Single substitutions in a minibinder against a stress-response A/B barrel protein

The starting design was a 63-residue minibinder that set a short strand, two helices and their connecting loops against a stress-response A/B barrel domain-containing protein from Bacillota.

Target sequence, possibly one domain of the protein: MKHIVLIKLKERTEENQSAVAGILKKMNVLTIPYVHSFYVGEDFLNSDRSYDVLLEVDLDKNDLEKYASNPFHLMIKKEFAPYMDHSVTIDVD

Starting binder sequence: QRPIRYSRENLAEYSDEEVEDSYRSLERLMREEAGEISEEEREAMIRHFKELVAARREAKRKQ

Backbone model:
């Protein structure tokens, strides 16, 4: 399944997008090995309807709760939290 | 230019810097969040990291 997160930043600059994307890329199969893949994207349109950073996590549905409470994942969330206004998620097959 | 995805299928394409940064991040977690991580979890993280680094080394040797 794919767990997809769109992050909207408090201050919507290229510098802040790059900083958050860099923080998110610390999550990979070496650090969270039961995840199949991670993808991080930075928005280029920057409209009023745009979000700013995308995270896509591909993993087994049965691992989603383990991912949500994973200590490494939580550490990464603390690191980018000062940049974040809010996020939204969708979970699909 | 930039990595699109980070998966087991492309371990050989991870740069040495990315592998080192991953190790440093795990080491930081274990040091700073020691009370949040059981000994079993810590040992599993180290074991899995070493296994994947070995797999990466083998994948690079076959290139």
């Amino acid at each position: 399944m794919k767990h997809i997160v769109l992050i909207k930043l408090k201050e919507r600059t290229e510098e802040n997008q790059s900083a958050v994307a860099g923080i998110l890329k610390k999550m990979n199969v070496l650090t969270i090995p039961y995840v199949h893949s991670f993808y991080v994207g930075e928005d280029f349109l920057n409209s009023d309807r745009s979000y700013d950073v995308l995270l896509e996590v591909d993993l087994d549905k049965n691992d989603l709760e383990k991912y949500a409470s994973n200590p490494f994942h939580l550490m990464i969330k603390k690191e980018f939290a000062p940049y974040m206004d809010h996020s939204v998620t969708i979970d699909v097959d | 230019q930039r990595p699109i995805r980070y998966s087991r299928e492309n371990l050989a394409e991870y740069s040495d810097e990315e592998v080192e940064d991953s190790y440093r991040s795990l080491e930081r977690l274990m040091r700073e969040e020691a009370g949040e991580i059981s000994e079993e979890e810590r040992e599993a993280m180290i074991r899995h990291f070493k296994e994947l680094v070995a797999a990466r080394r083998e994948a690079k040797r076959k290139q």

The binder's strand paired with a target strand through a backbone hydrogen bond between binder Tyr6 and target Phe38. Binder Tyr14, Val19, Ser22, Phe49 and Leu52 gathered around Leu30 in a target loop, while the first helix lay across the target's Pro71, Phe72 and Met75.

All structures and effects on binding described here came from computation, and none was measured. Each mutant carried one substitution and was compared with the template, the best design up to that point.

S22R, in the first helix, was predicted to bind much more weakly. Binder Ser22 had hydrogen-bonded to target Asn28 and rested against target Leu30. With arginine, no reliable complex could be modelled, probably because so long a side chain did not fit the space around the serine.

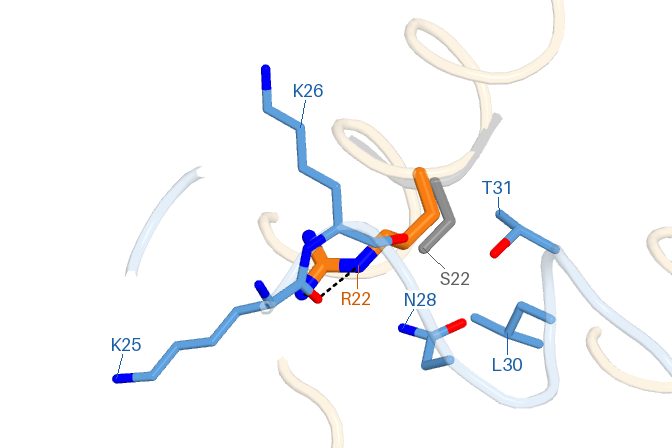
S22R is shown with the old side chain in gray, the new one in orange and target residues, including Asn28 and Leu30, in blue. Throughout, dashed lines are the polar contacts of just the one model drawn; a bond that most other predictions lack is treated as absent in the text.

H48F, in the second helix, left predicted binding about the same. Histidine and phenylalanine both lay against target Pro33, suggesting that either ring could cover the proline. The template kept its histidine.

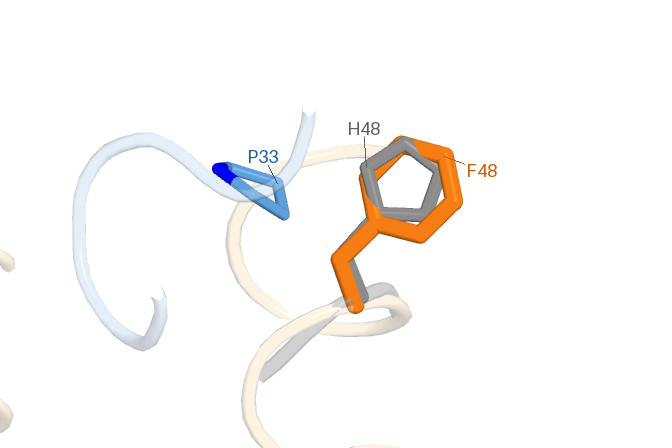
H48F is shown beside target Pro33.

The predicted effect of L29K was strongly negative. From the first helix, binder Leu29 had contacted the hydrophobic patch formed by target Pro71, Phe72 and Met75. The mutant could not be placed with confidence, plausibly reflecting the cost of burying a charge among nonpolar groups.

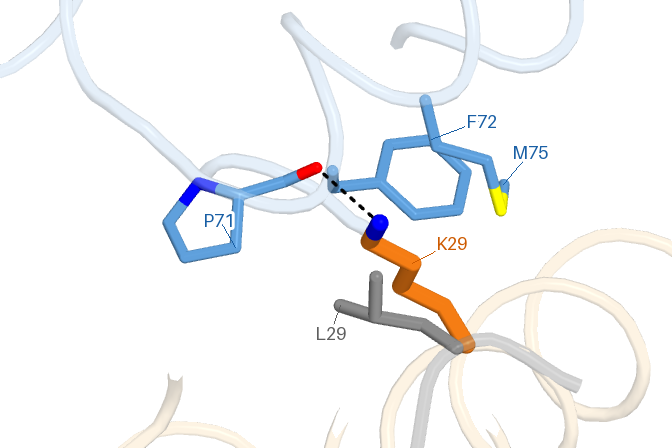
L29K is shown with target Pro71, Phe72 and Met75.

L26G, one helical turn earlier, was expected to hurt greatly. Binder Leu26 had packed against target Thr31 and Phe72, and the mutant had no dependable binding mode. Glycine offers no side chain for packing and may also have destabilized the helix.

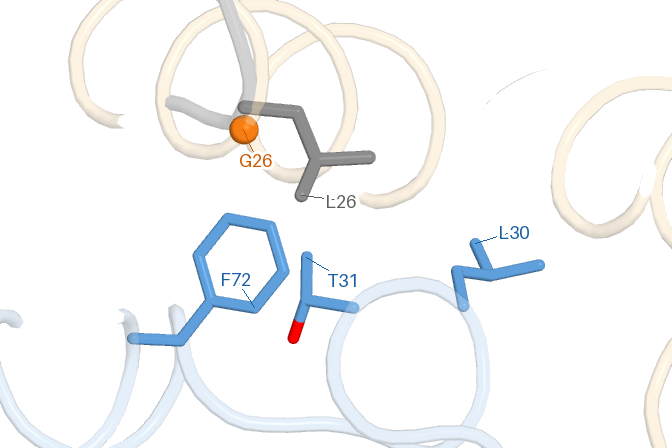
L26G is shown with target Leu30, Thr31 and Phe72.

The L11R mutant was predicted to bind far more weakly. Binder Leu11, in the loop after the strand, had only grazed target Val29 and Leu30, yet arginine left the whole placement uncertain. Those light contacts did not explain the loss, although the leucine may have supported the binder's own fold.

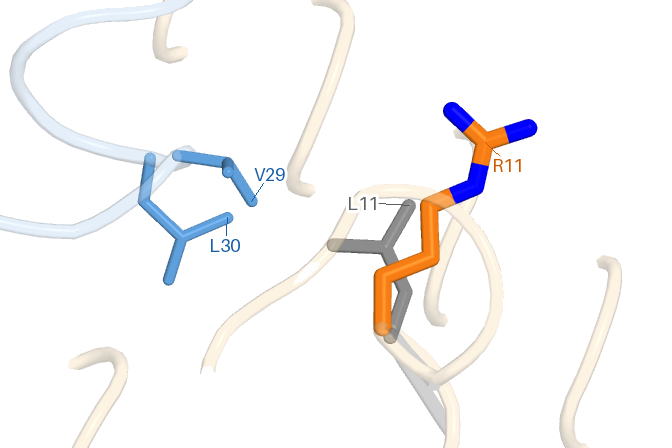
L11R is shown near target Val29 and Leu30.

The I4R mutant was predicted to bind more tightly. In the binder's strand, Ile4 had packed against target Tyr39, whereas Arg4 made a backbone hydrogen bond with target Val40. Since that bond joined main-chain atoms, the side chain presumably acted indirectly, letting the strands pair further. This mutant became the template.

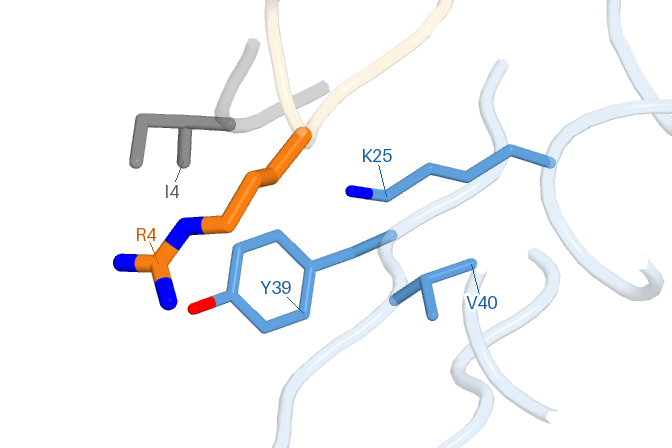
I4R is shown with target Lys25, Tyr39 and Val40.

For M45F, in the second helix, the predicted effect was negative. Binder Met45 had made no consistent contact with the target, and phenylalanine only brushed target Thr31, Asn70 and Pro71. The rigid ring may have disturbed the fit without adding useful packing.

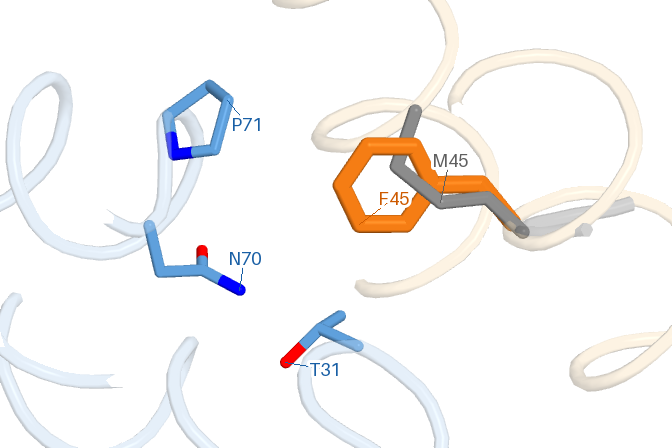
M45F is shown near target Thr31, Asn70 and Pro71.

For P3G, just before the strand, the predicted effect was strongly positive. Binder Pro3 had lacked any lasting contact, and glycine only skimmed target Tyr39, Val40 and Gly41. Nearby, however, binder Arg2 gained a salt bridge with target Glu42, and binder Tyr6 gained packing against target Phe38. Replacing a rigid proline with a flexible glycine probably let these neighbours settle along the target strand. The template now carried I4R+P3G.

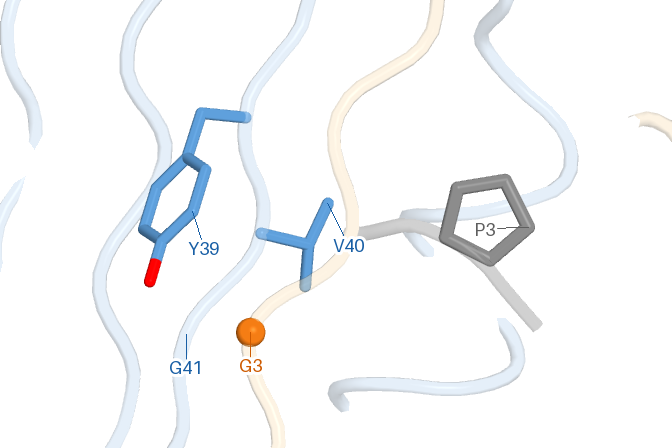
P3G is shown with target Tyr39, Val40 and Gly41, the old binder being laid onto the new pose.

L26A was expected to hurt severely. Where binder Leu26 had packed against target Thr31 and Phe72, alanine scarcely reached Phe72. New contacts elsewhere, including a hydrogen bond from binder His48 to the backbone of target Val29, did not compensate. Because alanine favors helices, lost hydrophobic bulk was the likeliest explanation common to this mutant and L26G.

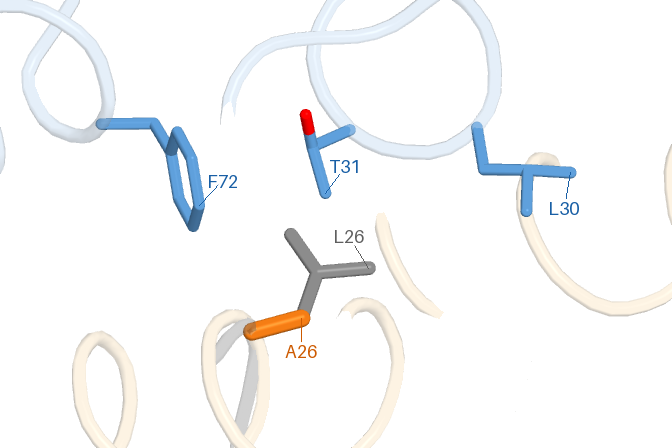
L26A is shown with target Leu30, Thr31 and Phe72.

With R5F, in the strand, the design was predicted to bind more weakly. Binder Arg5 had hydrogen-bonded to target Ser37, lain against Tyr39 and formed a salt bridge with Glu56 on the same target sheet. Phenylalanine packed against target Ser37 and Tyr39 but lost the polar interactions, for which packing was apparently no replacement.

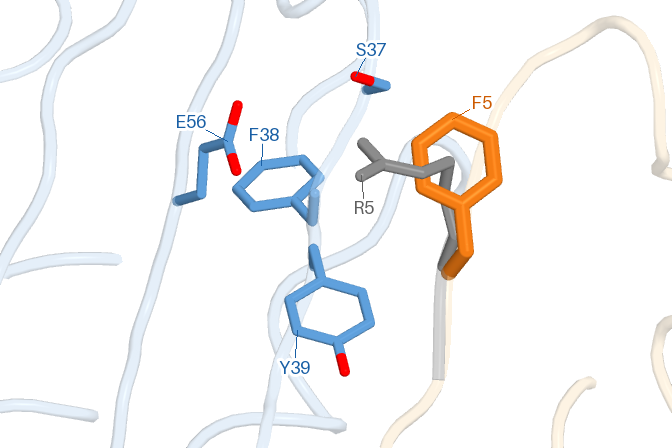
R5F is shown with target Ser37, Phe38, Tyr39 and Glu56.

The predicted effect of S25A was roughly neutral. Serine and alanine both met target Phe72 from the first helix, so the hydroxyl appeared dispensable. The substitution was not carried forward.

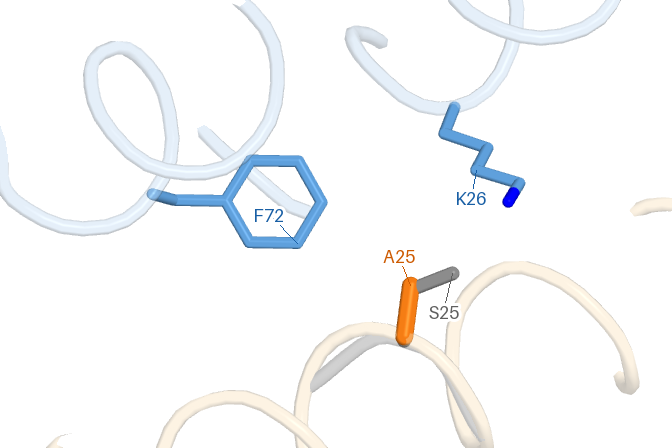
S25A is shown with target Lys26 and Phe72.

L52F, in the second helix, was expected to hurt. Binder Leu52 had contacted target Leu30, and phenylalanine extended that packing to target Val29 and Pro33. The contacts alone did not account for the result, but the larger ring may have crowded the pocket holding the target loop.

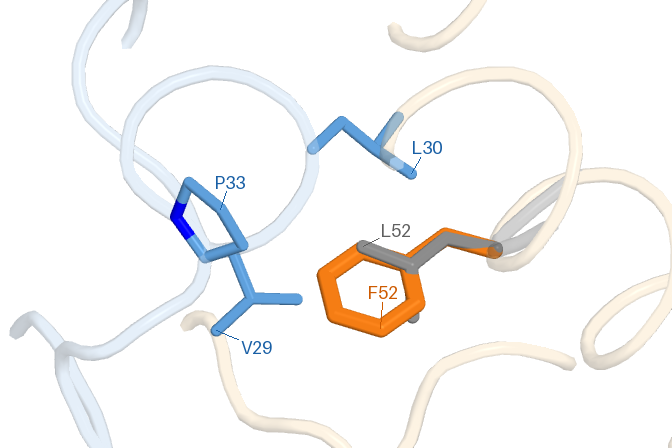
L52F is shown with target Val29, Leu30 and Pro33.

R4F was predicted to bind much more weakly. The backbone hydrogen bond to target Val40 survived, but the packing of binder Arg4 against target Lys25 disappeared, as did the salt bridge between binder Arg2 and target Glu42. Binder Arg5 and Arg8 gained packing, yet the disturbance at the start of the chain seemed to matter more.

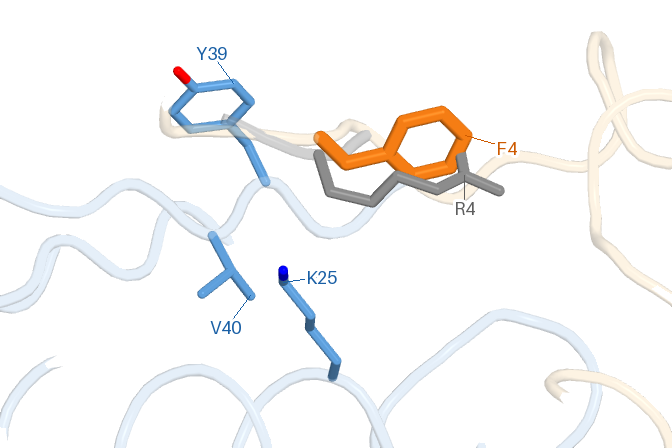
R4F is shown with target Lys25, Tyr39 and Val40.

The charge reversal R28E had a negative predicted effect. In the first helix, binder Arg28 had packed against target Met75 and formed a salt bridge with target Glu79, despite lying near the positive target Lys26. Glutamate kept the packing but put a negative charge beside Glu79, presumably turning attraction into repulsion.

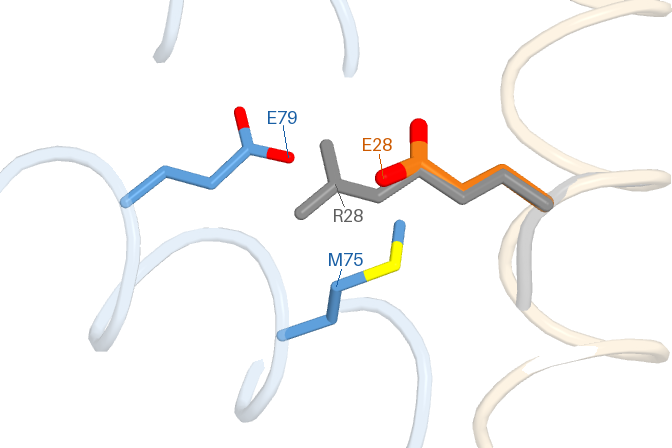
R28E is shown with target Met75 and Glu79.

V53Y, in the second helix, was expected neither to help nor to hurt. Both side chains made only glancing contact with target Leu30, and new packing between binder Asp21 and target Lys26 brought no evident benefit. The template retained valine at this peripheral position.

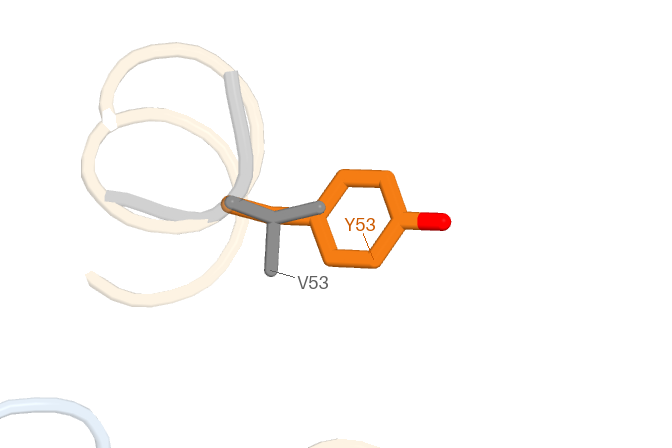
V53Y is shown with no target residue close enough to be drawn.

R8S, in the loop after the strand, was predicted to bind more weakly. In this template binder Arg8 only brushed target Val29, Pro33 and His36, and serine kept faint contact with Val29 and His36. The salt bridge from binder Arg2 to target Glu42 was lost, so the effect may have been indirect.

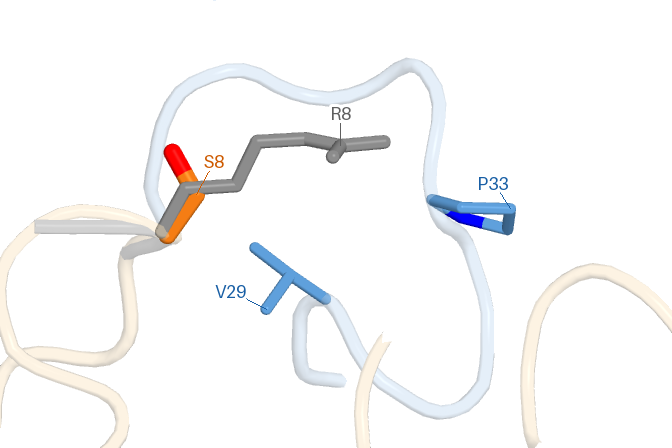
R8S is shown near target Val29 and Pro33.

A large negative effect was predicted for Y14K. From the loop before the first helix, binder Tyr14 had covered target Asn28, Val29 and Leu30. Lysine gave no trustworthy model of the complex, suggesting that a thin, charged chain could not stand in for the broad ring.

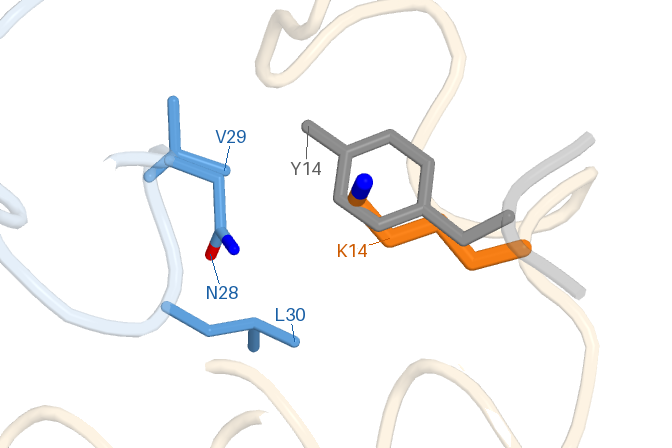
Y14K is shown with target Asn28, Val29 and Leu30.

R4E was expected to hurt. Like arginine, binder Glu4 packed against target Lys25 and bonded to the backbone of target Val40, and it even added a salt bridge with Lys25. Elsewhere, binder Arg8 gained packing against target Val29, while binder Tyr6 lost its packing against target Phe38. That loss may have outweighed the gains, as the local contacts gave no reason for the decline.

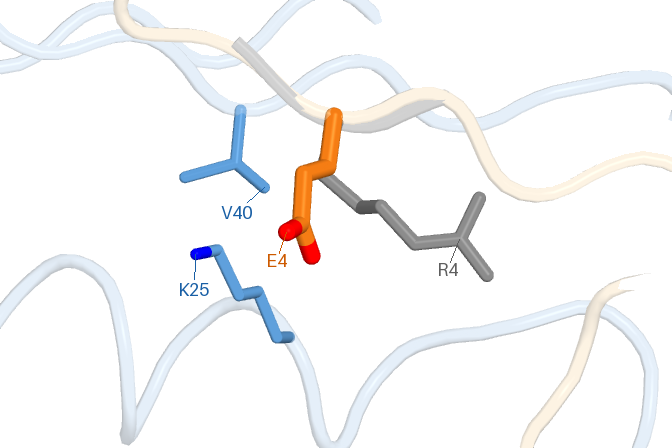
R4E is shown with target Lys25 and Val40.

The R28S mutant was predicted to bind more weakly. Serine gave up the contacts of binder Arg28 with target Met75 and Glu79. Binder Arg2 also lost its salt bridge, and binder Ile37 its packing against target Pro71. Together with R28E, this suggested that the arginine's reach and charge were worth its closeness to target Lys26.

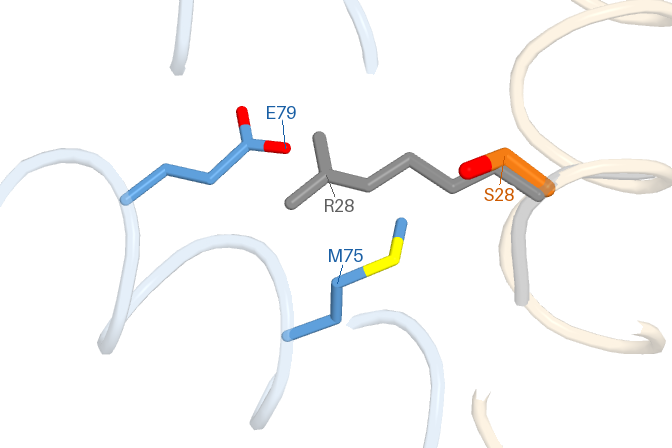
R28S is shown with target Met75 and Glu79.

The best design was therefore P3G+I4R, which had a confidently modelled interface and was predicted to bind far more tightly than the starting design.

Final binder sequence: QRGRRYSRENLAEYSDEEVEDSYRSLERLMREEAGEISEEEREAMIRHFKELVAARREAKRKQ

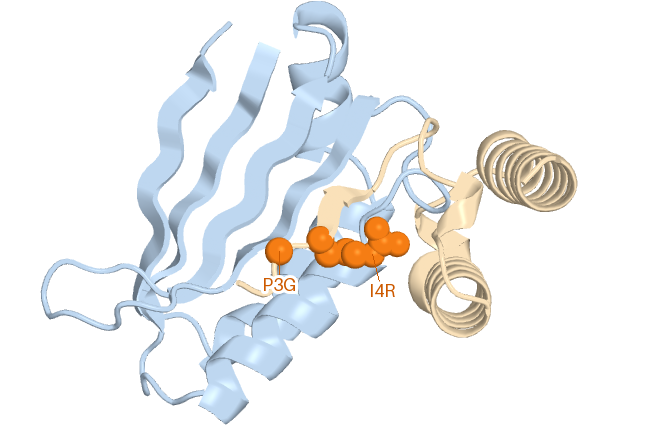
The final complex is shown with the target in pale blue, the binder in pale orange and the P3G+I4R substitutions as orange spheres.

Against this target, the predictions favored a binder strand paired with target Phe38 and Val40, with a flexible Gly3 leading into Arg4 and an aromatic Tyr6. They also favored long, positive side chains at binder positions 2, 5 and 28, facing target Glu42, Glu56 and Glu79 respectively. Around target Leu30, the preferred binder pocket combined an aromatic Tyr14, a small Ser22 and an aliphatic Leu52, with Leu11 nearby. The patch around target Phe72 called for the hydrophobic bulk of binder Leu26 and Leu29.

The predictions disfavored positive charges at binder positions 11, 14, 22 and 29, smaller residues at 26, phenylalanine at 45 or 52, and every tested replacement of the arginines at 4, 5, 8 and 28. Added bulk or an extra salt bridge did not by itself improve predicted binding, and the gains came where the binder's strand could lie more fully along the target's.